Biochemist: What is the target, and what sort of site does the binder cover?

Structural biologist: It is an Ltp family lipoprotein from the Terrabacteria group, possibly a single domain of it. The binder, an antibody Fv, covers a surface of helices and loops.

Biochemist: The target sequence is: MANLPTEYKSALNKAYAYSEKMAMSKMGLYNQLTSEYGEKFSPEAAQYAIDNVKADWNSNTLIKARKYQDSMSMSPEAIRDQLTSEYGEKFTQEEADYAIQNLN

The starting Fv, numbered sequentially along each chain, is: VH: EVQLVESGGGLVKPGGSLKLSCAASGFTFRSAYMSWVRQSPEKRLEWVAEVKGGLGRTYYPDTLTGRFTISRDNAKNTLYLEMTSLRSEDTAMYYCASEKAGVTYWGQGTLVTVSA VL: DIVMTQSPSSLAVSVGEKVTMSCRSSQSLLDEYGGADLLAWFQQKPGQSPKMLIYWGDERKSGVPDRFTGSGSGTDFTLTISSVQAEDLAVYYCKQDLSGPTFGGGTKLEIK

This is the structural model for those sequences.
Amino acid sequence: MANLPTEYKSALNKAYAYSEKMAMSKMGLYNQLTSEYGEKFSPEAAQYAIDNVKADWNSNTLIKARKYQDSMSMSPEAIRDQLTSEYGEKFTQEEADYAIQNLN
Amino acid sequence: EVQLVESGGGLVKPGGSLKLSCAASGFTFRSAYMSWVRQSPEKRLEWVAEVKGGLGRTYYPDTLTGRFTISRDNAKNTLYLEMTSLRSEDTAMYYCASEKAGVTYWGQGTLVTVSA
Amino acid sequence: DIVMTQSPSSLAVSVGEKVTMSCRSSQSLLDEYGGADLLAWFQQKPGQSPKMLIYWGDERKSGVPDRFTGSGSGTDFTLTISSVQAEDLAVYYCKQDLSGPTFGGGTKLEIK
Repeated sequence: MANLPTEYKSALNKAYAYSEKMAMSKMGLYNQLTSEYGEKFSPEAAQYAIDNVKADWNSNTLIKARKYQDSMSMSPEAIRDQLTSEYGEKFTQEEADYAIQNLN
Repeated sequence: EVQLVESGGGLVKPGGSLKLSCAASGFTFRSAYMSWVRQSPEKRLEWVAEVKGGLGRTYYPDTLTGRFTISRDNAKNTLYLEMTSLRSEDTAMYYCASEKAGVTYWGQGTLVTVSA
Repeated sequence: DIVMTQSPSSLAVSVGEKVTMSCRSSQSLLDEYGGADLLAWFQQKPGQSPKMLIYWGDERKSGVPDRFTGSGSGTDFTLTISSVQAEDLAVYYCKQDLSGPTFGGGTKLEIK
């Protein structure tokens, strides 16, 4: 095991927490880890964390899509917009396509 | 630095109206869920309105029956609460709060006193 | 509405002592779409607004001292302060965020 700085290990631990508990996108997670609002990790620690977290981004996208559908009664196209928006969830277009295709 | 600064509180008679404002800075306002929470003189905390980030849907507790209206101006990074038909039990410190991914920040509050 | 019950309503301890306080909800706070219990703890010092300590039941907010620990799941949650400091004088509130947020009545911590 490499001799990682403590900050990198902490950032990775938080990445797992956010990914697993909030079904976050990769870029949403990066933003949460680095921002003053969130965790305030260095860009380097946050980049390490998102590169190493073992997350199923497609699954996270689908979980978010289902929440928007069930909790906010949003149409599939409104959900797609929210999933990919820079001010929304920040999922990739491919991830949003996956989620929309697998909605009921 | 995340900052939330409330204003617009004051003394008002029963039946009156007030509009509270909350100026936000230090974060991407448009992405955050915003809410108003009040604290009674007895220190009880009560959520009174929420507006979601992104599409901006609003939610209210059933008990407030349409007297309060939350809105946000994303261009001005400002949250509002319009209060009408005010009653003595609405006397409280009104806090602006923000939330993103579970993480919450509060302003310092603005006092509303409803008294004859 | 989900009813949040905190106990004790108040307590007094000496610096260095361990403190445990309880928050119980009338229904499970586990979010069915994720794996988190949507329970937060806030500290309100005299004359100040509330500040977040813990979210998701057990996750410490950035900058919160290690002596604050959240635990529990479902309907029963605990905030523990492992070694109380003078600056911990406050009222502590829990809040659920699963369905129309509601708060507990608070636990007032005094320092002897």

Structural biologist: All structures and outcomes here are computed predictions, and real binding may differ. VH lies against the target's loop tyrosines Y37 and Y87, while VL meets helical residues including K14, Y18, K21 and K67. Each candidate is made from the reference, the best design so far, and compared with it.

Biochemist: What happens with VH S31N and VL Y33R?

Structural biologist: VH S31 hydrogen-bonds to the backbone of target Y87. VL Y33 rests against target R66, K67 and D70, with a hydrogen bond to D70. The candidate comes out far behind in the prediction, with no reliable placement on the target. Arginine may be repelled by R66 and K67, though either edit could be responsible.

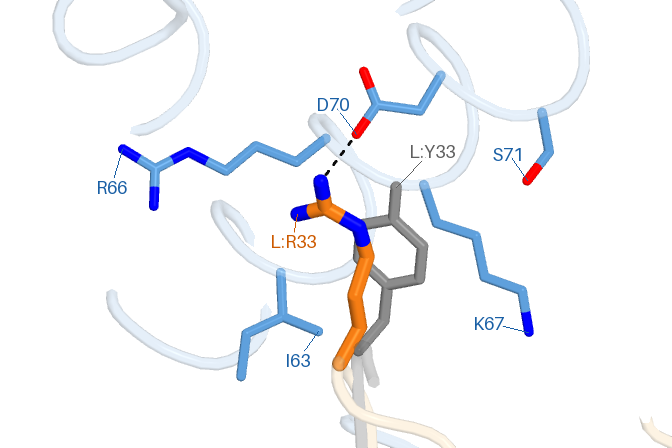
VL Y33R near target R66, K67 and D70, with the old side chain gray, the new one orange and target residues blue. These views use one predicted model apiece and draw its polar contacts as dashes; some don't hold up in repeat predictions, and the text doesn't count them.

Biochemist: And VH L55M with VL A36V?

Structural biologist: VH L55, in CDR-H2, touches target Q82, and VL A36, in CDR-L1, touches target K21. This is expected to be a much weaker binder. Its binding mode is uncertain, so I can only suggest that branched valine crowds K21 or that flexible methionine fits less well.

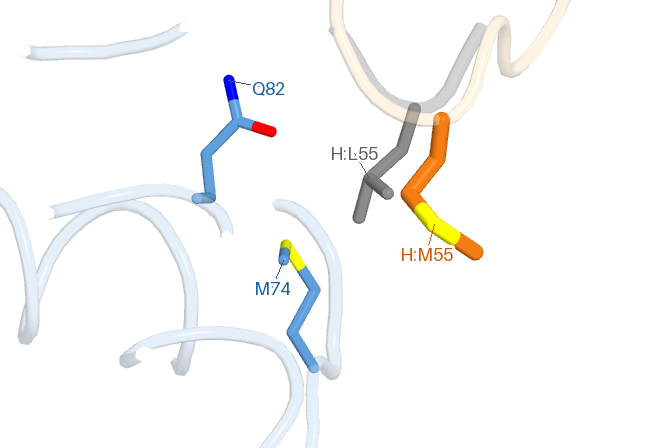
VH L55M, overlaid on the reference pose, with target M74 and Q82.

Biochemist: What about VH A32H alone?

Structural biologist: VH A32, in CDR-H1, has no consistent contact with the target. The edit is predicted to be severely damaging, and the complex has no dependable arrangement. Perhaps the ring is hard to accommodate among its present neighbors; the contacts don't settle it.

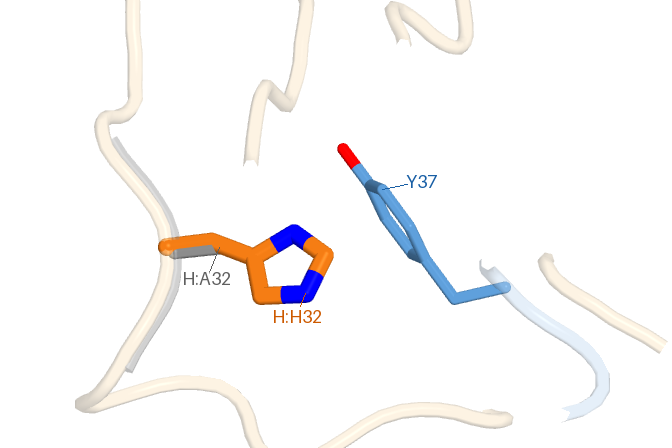
VH A32H, overlaid on the reference pose, with target Y37.

Biochemist: How does VH R30Y fare in the same loop?

Structural biologist: VH R30 lies against target Y87. The swap is computed to be unfavorable and leaves the pose uncertain. A long, flexible, positive side chain may suit that aromatic ring better than a rigid tyrosine does.

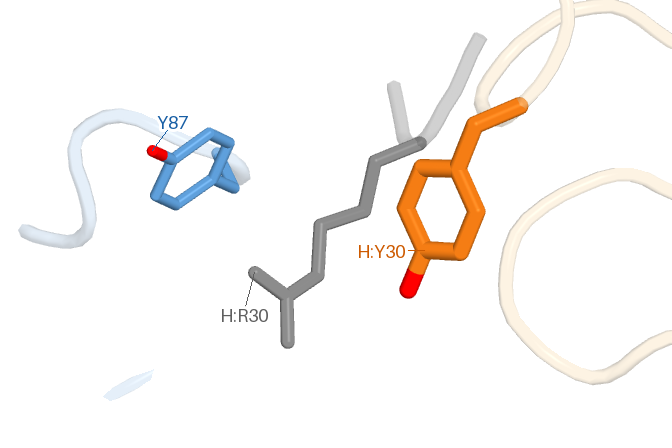
VH R30Y beside target Y87.

Biochemist: Take VL Y33F/G35E.

Structural biologist: VL Y33 covers target R66, K67 and D70, and VL G35 just grazes target E20 and K21. The pair is expected to reduce affinity sharply, and no clear pose emerges. Phenylalanine lacks the hydroxyl that can bond to D70, while glutamate brings negative charge near E20. Either could matter.

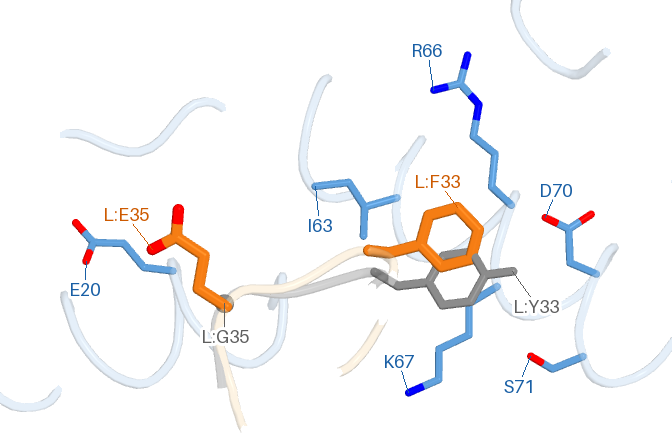
VL Y33F/G35E with target E20, R66, K67 and D70.

Biochemist: Suppose VL G35E is paired with VH R57H.

Structural biologist: VH R57 leans on target M72, and VL G35 again only skirts target E20 and K21. This candidate falls far behind in the prediction, without a trustworthy pose. Histidine may be too short to reach M72. The glutamate is a suspect in both of its pairings, but neither isolates it.

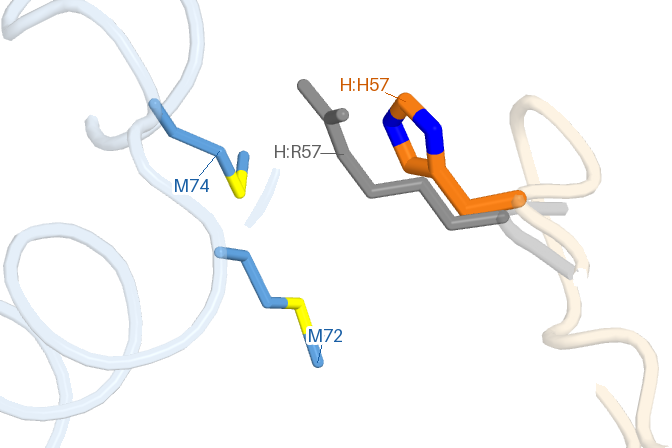
VH R57H, overlaid on the reference pose, with target M72 and M74.

Biochemist: What do VL G34T/G35S do?

Structural biologist: Both glycines sit in CDR-L1 and brush target K21, with G35 also near target E20. The candidate comes out ahead in the prediction and becomes the reference. VL T34 now contacts K21 and hydrogen-bonds to its backbone, while VL S35 makes no lasting contact. The new bond is a plausible gain, though replacing either glycine might also steady the loop.

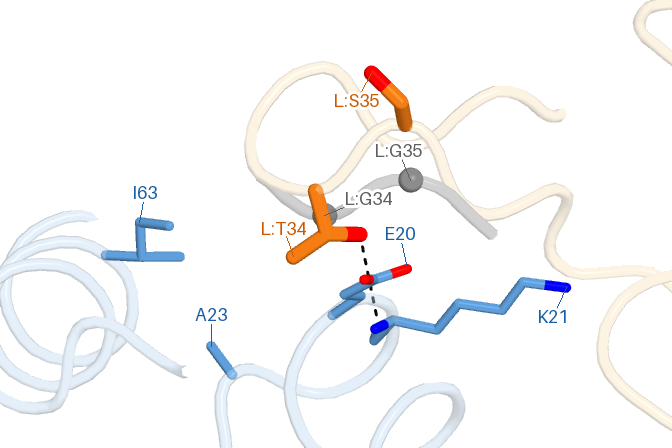
VL G34T/G35S with target E20, K21 and A23.

Biochemist: From there, what about VH Y33H with VL T34S?

Structural biologist: VH Y33 only grazes target Y68 and M72, and VL T34 holds target K21. The edits are predicted to be tolerated, about level with the reference, which stays. VH H33 has no regular contact, while VL S34 keeps the hold on K21, suggesting that threonine's methyl is dispensable. Elsewhere, VH gains contacts with target E36, but VH S98, E99 and K100 lose backbone bonds to target Y37.

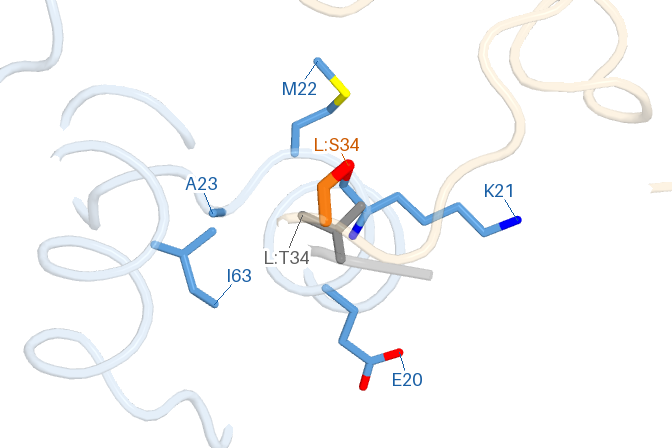
VL T34S with target E20, K21 and M22.

Biochemist: How do VH A101I/T104Q behave in CDR-H3?

Structural biologist: VH A101 nestles against target Y18, M24 and Q32, whereas VH T104 hardly reaches target Y37. Together the edits are computed to be highly unfavorable, with no credible placement of the Fv. I suspect isoleucine overfills the space around alanine, but glutamine cannot be cleared.

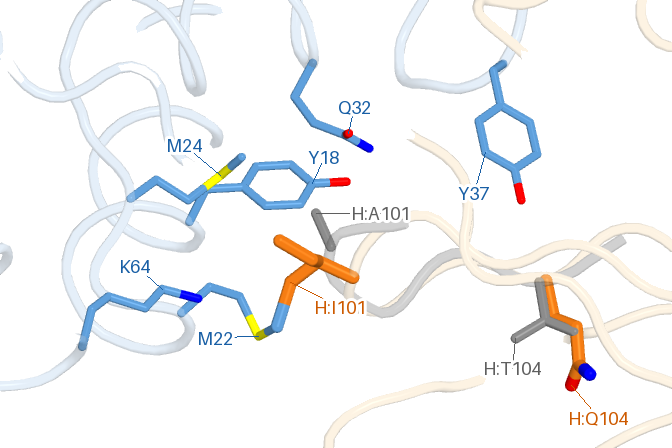
VH A101I/T104Q with target Y18, M24, Q32 and Y37.

Biochemist: And VH Y105N with VL Y55E?

Structural biologist: VH Y105 lies against target Y37 and bonds to its backbone. The framework residue VL Y55 hydrogen-bonds to target Y18 and E39. A weaker binder is expected. VH N105 still touches Y37 but loses the bond, and VL E55 keeps the Y18 bond while sitting close to the like charge of E39. VL K61 and S62 pick up E39, apparently not enough to offset that repulsion and a looser grip on Y37.

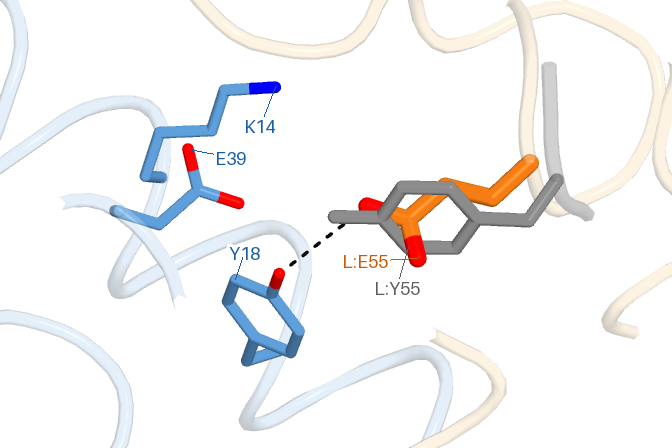
VL Y55E with target K14, Y18 and E39.

Biochemist: What is the result for VH K100G/V103I?

Structural biologist: Both original residues touch target Y37 and bond to it through their backbones. The candidate comes out behind in the prediction. VH G100 keeps only the backbone bond, and VH I103 touches target G38 instead of Y37. Glycine may loosen CDR-H3 around that tyrosine, but the two effects aren't separated.

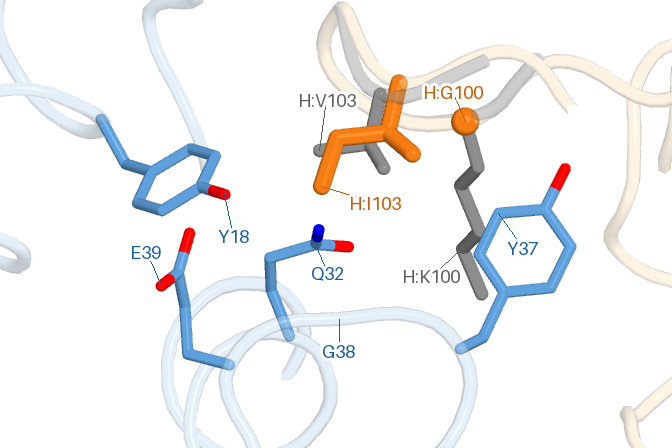
VH K100G/V103I with target Y37, G38 and E39.

Biochemist: What does VH G53N do alone?

Structural biologist: VH G53, in CDR-H2, makes only glancing contact with target Q82. The edit is predicted to be advantageous, and this is the new reference. VH N53 hydrogen-bonds to Q82, while VH L55 gives up its contacts there. Amides can both donate and accept hydrogen bonds, so asparagine is probably a good match for this glutamine.

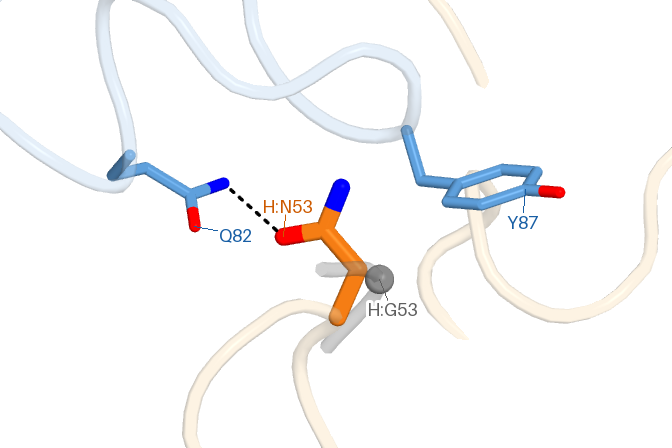
VH G53N with target Q82 and Y87.

Biochemist: Consider VH T104Y with VL T34N.

Structural biologist: VH T104 is at the fringe of target Y37, and VL T34 contacts target K21 and bonds to its backbone. The prediction puts this candidate far behind. VH Y104 finds no stable contact, yet VL N34 keeps the K21 interactions and adds target M22. Those contacts don't explain so large a drop.

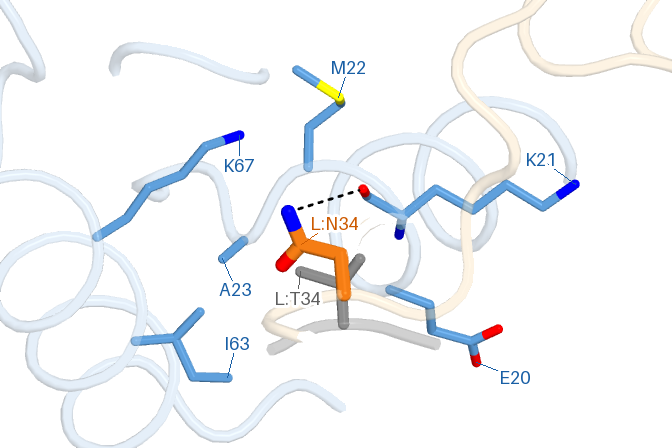
VL T34N with target K21, M22 and A23.

Biochemist: How about VH G54H/V103I?

Structural biologist: VH G54 scarcely meets target Q82, and VH V103 has its contact and backbone bond with target Y37. The pair is expected to enhance affinity, so both edits are carried forward. VH H54 settles against Q82, although VH N53 loses its bond there. VH I103 now keeps Y37 while also reaching target G38, and VL Y55 and S62 gain bonds to target K14 and E39, respectively. Fuller packing may explain the gain, but isoleucine fared differently alongside VH K100G, and neither edit earns sole credit.

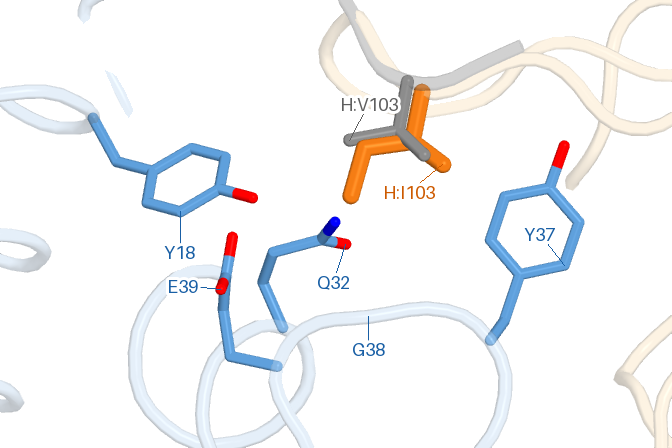
VH V103I with target Y37, G38 and E39.

Biochemist: What happens with VH A32H/Y33D?

Structural biologist: VH A32 still has no regular target contact, and VH Y33 just brushes target M72. The combination is computed to be favorable and takes over as the reference. VH H32 lies against target Y37, while VH D33 makes no consistent contact. VH N53 regains its bond to target Q82, and VH K100 lets go of Y37. Since VH A32H alone was predicted to be severely damaging, context seems to matter: the smaller aspartate may make room, or the intervening edits may help.

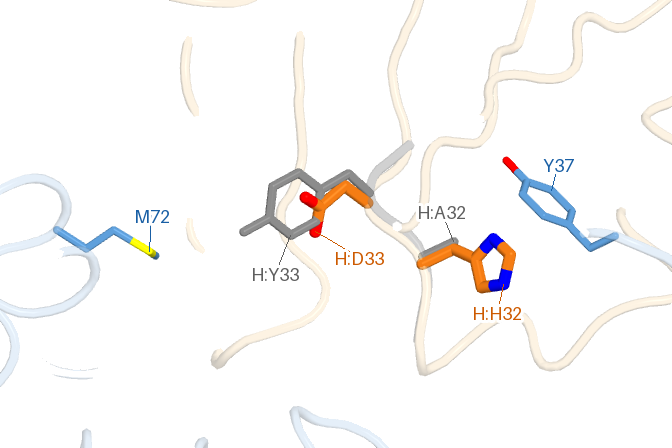
VH A32H/Y33D with target Y37 and M72.

Biochemist: And VL Y33T by itself?

Structural biologist: VL Y33 still spans target R66, K67 and D70 and bonds to D70. Replacing it is expected to reduce affinity greatly. VL T33 touches only target I63, and VH L55 picks up target M74. Tyrosine probably supplies both a broad face and a far-reaching hydroxyl, a combination that threonine, arginine and phenylalanine all lack.

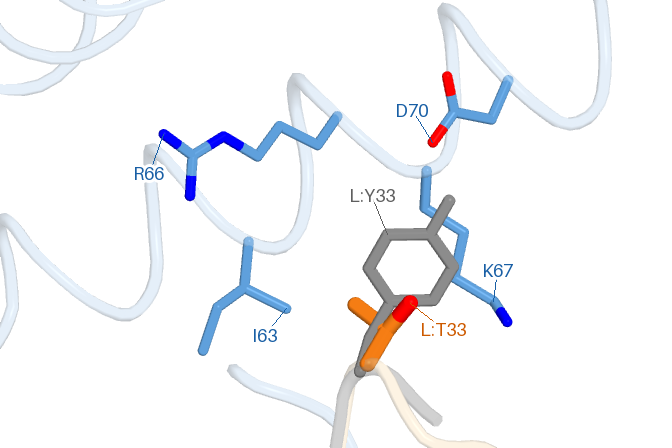
VL Y33T with target I63, R66, K67 and D70.

Biochemist: What about VL D31T/A36G?

Structural biologist: VL D31 forms a salt bridge with target K67, and VL A36 touches target K21. The candidate is expected to be a far weaker binder, and its pose is unresolved. Losing the charge, the methyl or both may unseat CDR-L1.

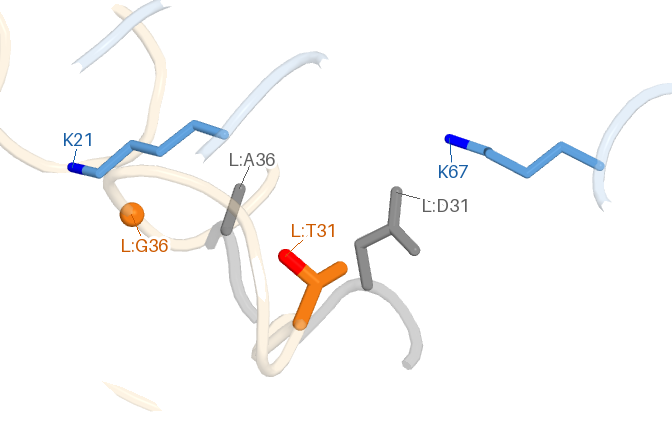
VL D31T/A36G, overlaid on the reference pose, with target K21 and K67.

Biochemist: Which design is best overall?

Structural biologist: The one carrying VH A32H/Y33D/G53N/G54H/V103I and VL G34T/G35S. It comes out far ahead of the start in the prediction, with a confidently modelled interface.

Its sequence is: VH: EVQLVESGGGLVKPGGSLKLSCAASGFTFRSHDMSWVRQSPEKRLEWVAEVKNHLGRTYYPDTLTGRFTISRDNAKNTLYLEMTSLRSEDTAMYYCASEKAGITYWGQGTLVTVSA VL: DIVMTQSPSSLAVSVGEKVTMSCRSSQSLLDEYTSADLLAWFQQKPGQSPKMLIYWGDERKSGVPDRFTGSGSGTDFTLTISSVQAEDLAVYYCKQDLSGPTFGGGTKLEIK

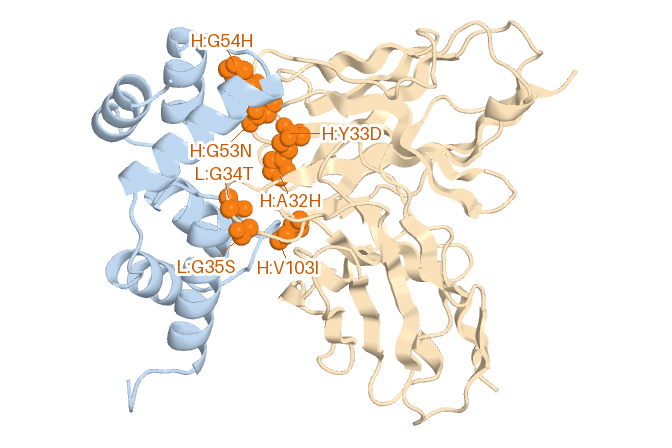
The whole final complex, with the target pale blue, the binder pale orange and side chains that differ from the start as orange spheres.

Biochemist: So what does this target want from a binder?

Structural biologist: The predictions favor surrounding target Y37 with CDR-H3 backbone bonds and close packing, including VH I103, Y105 and, in the right setting, H32. They favor a small VH A101 against target Y18, M24 and Q32, arginines at VH 30 and 57 beside target Y87 and M72, and polar VH N53 and H54 at target Q82.

In VL, they favor tyrosine at 33 over target R66, K67 and D70, and a small hydroxyl side chain at 34 for the backbone of target K21. The best design also keeps acidic VL D31 and E59 opposite target K67 and K14, with aromatic VL Y55 and W56 near target Y18.

The clearest thing to avoid is losing VL Y33, and tyrosine at VH 30 is also disfavored. Paired edits add more tentative warnings against acids near target E20 or E39, extra bulk at VH 101 or 104, glycine at VH 100, and changing the size of VL A36.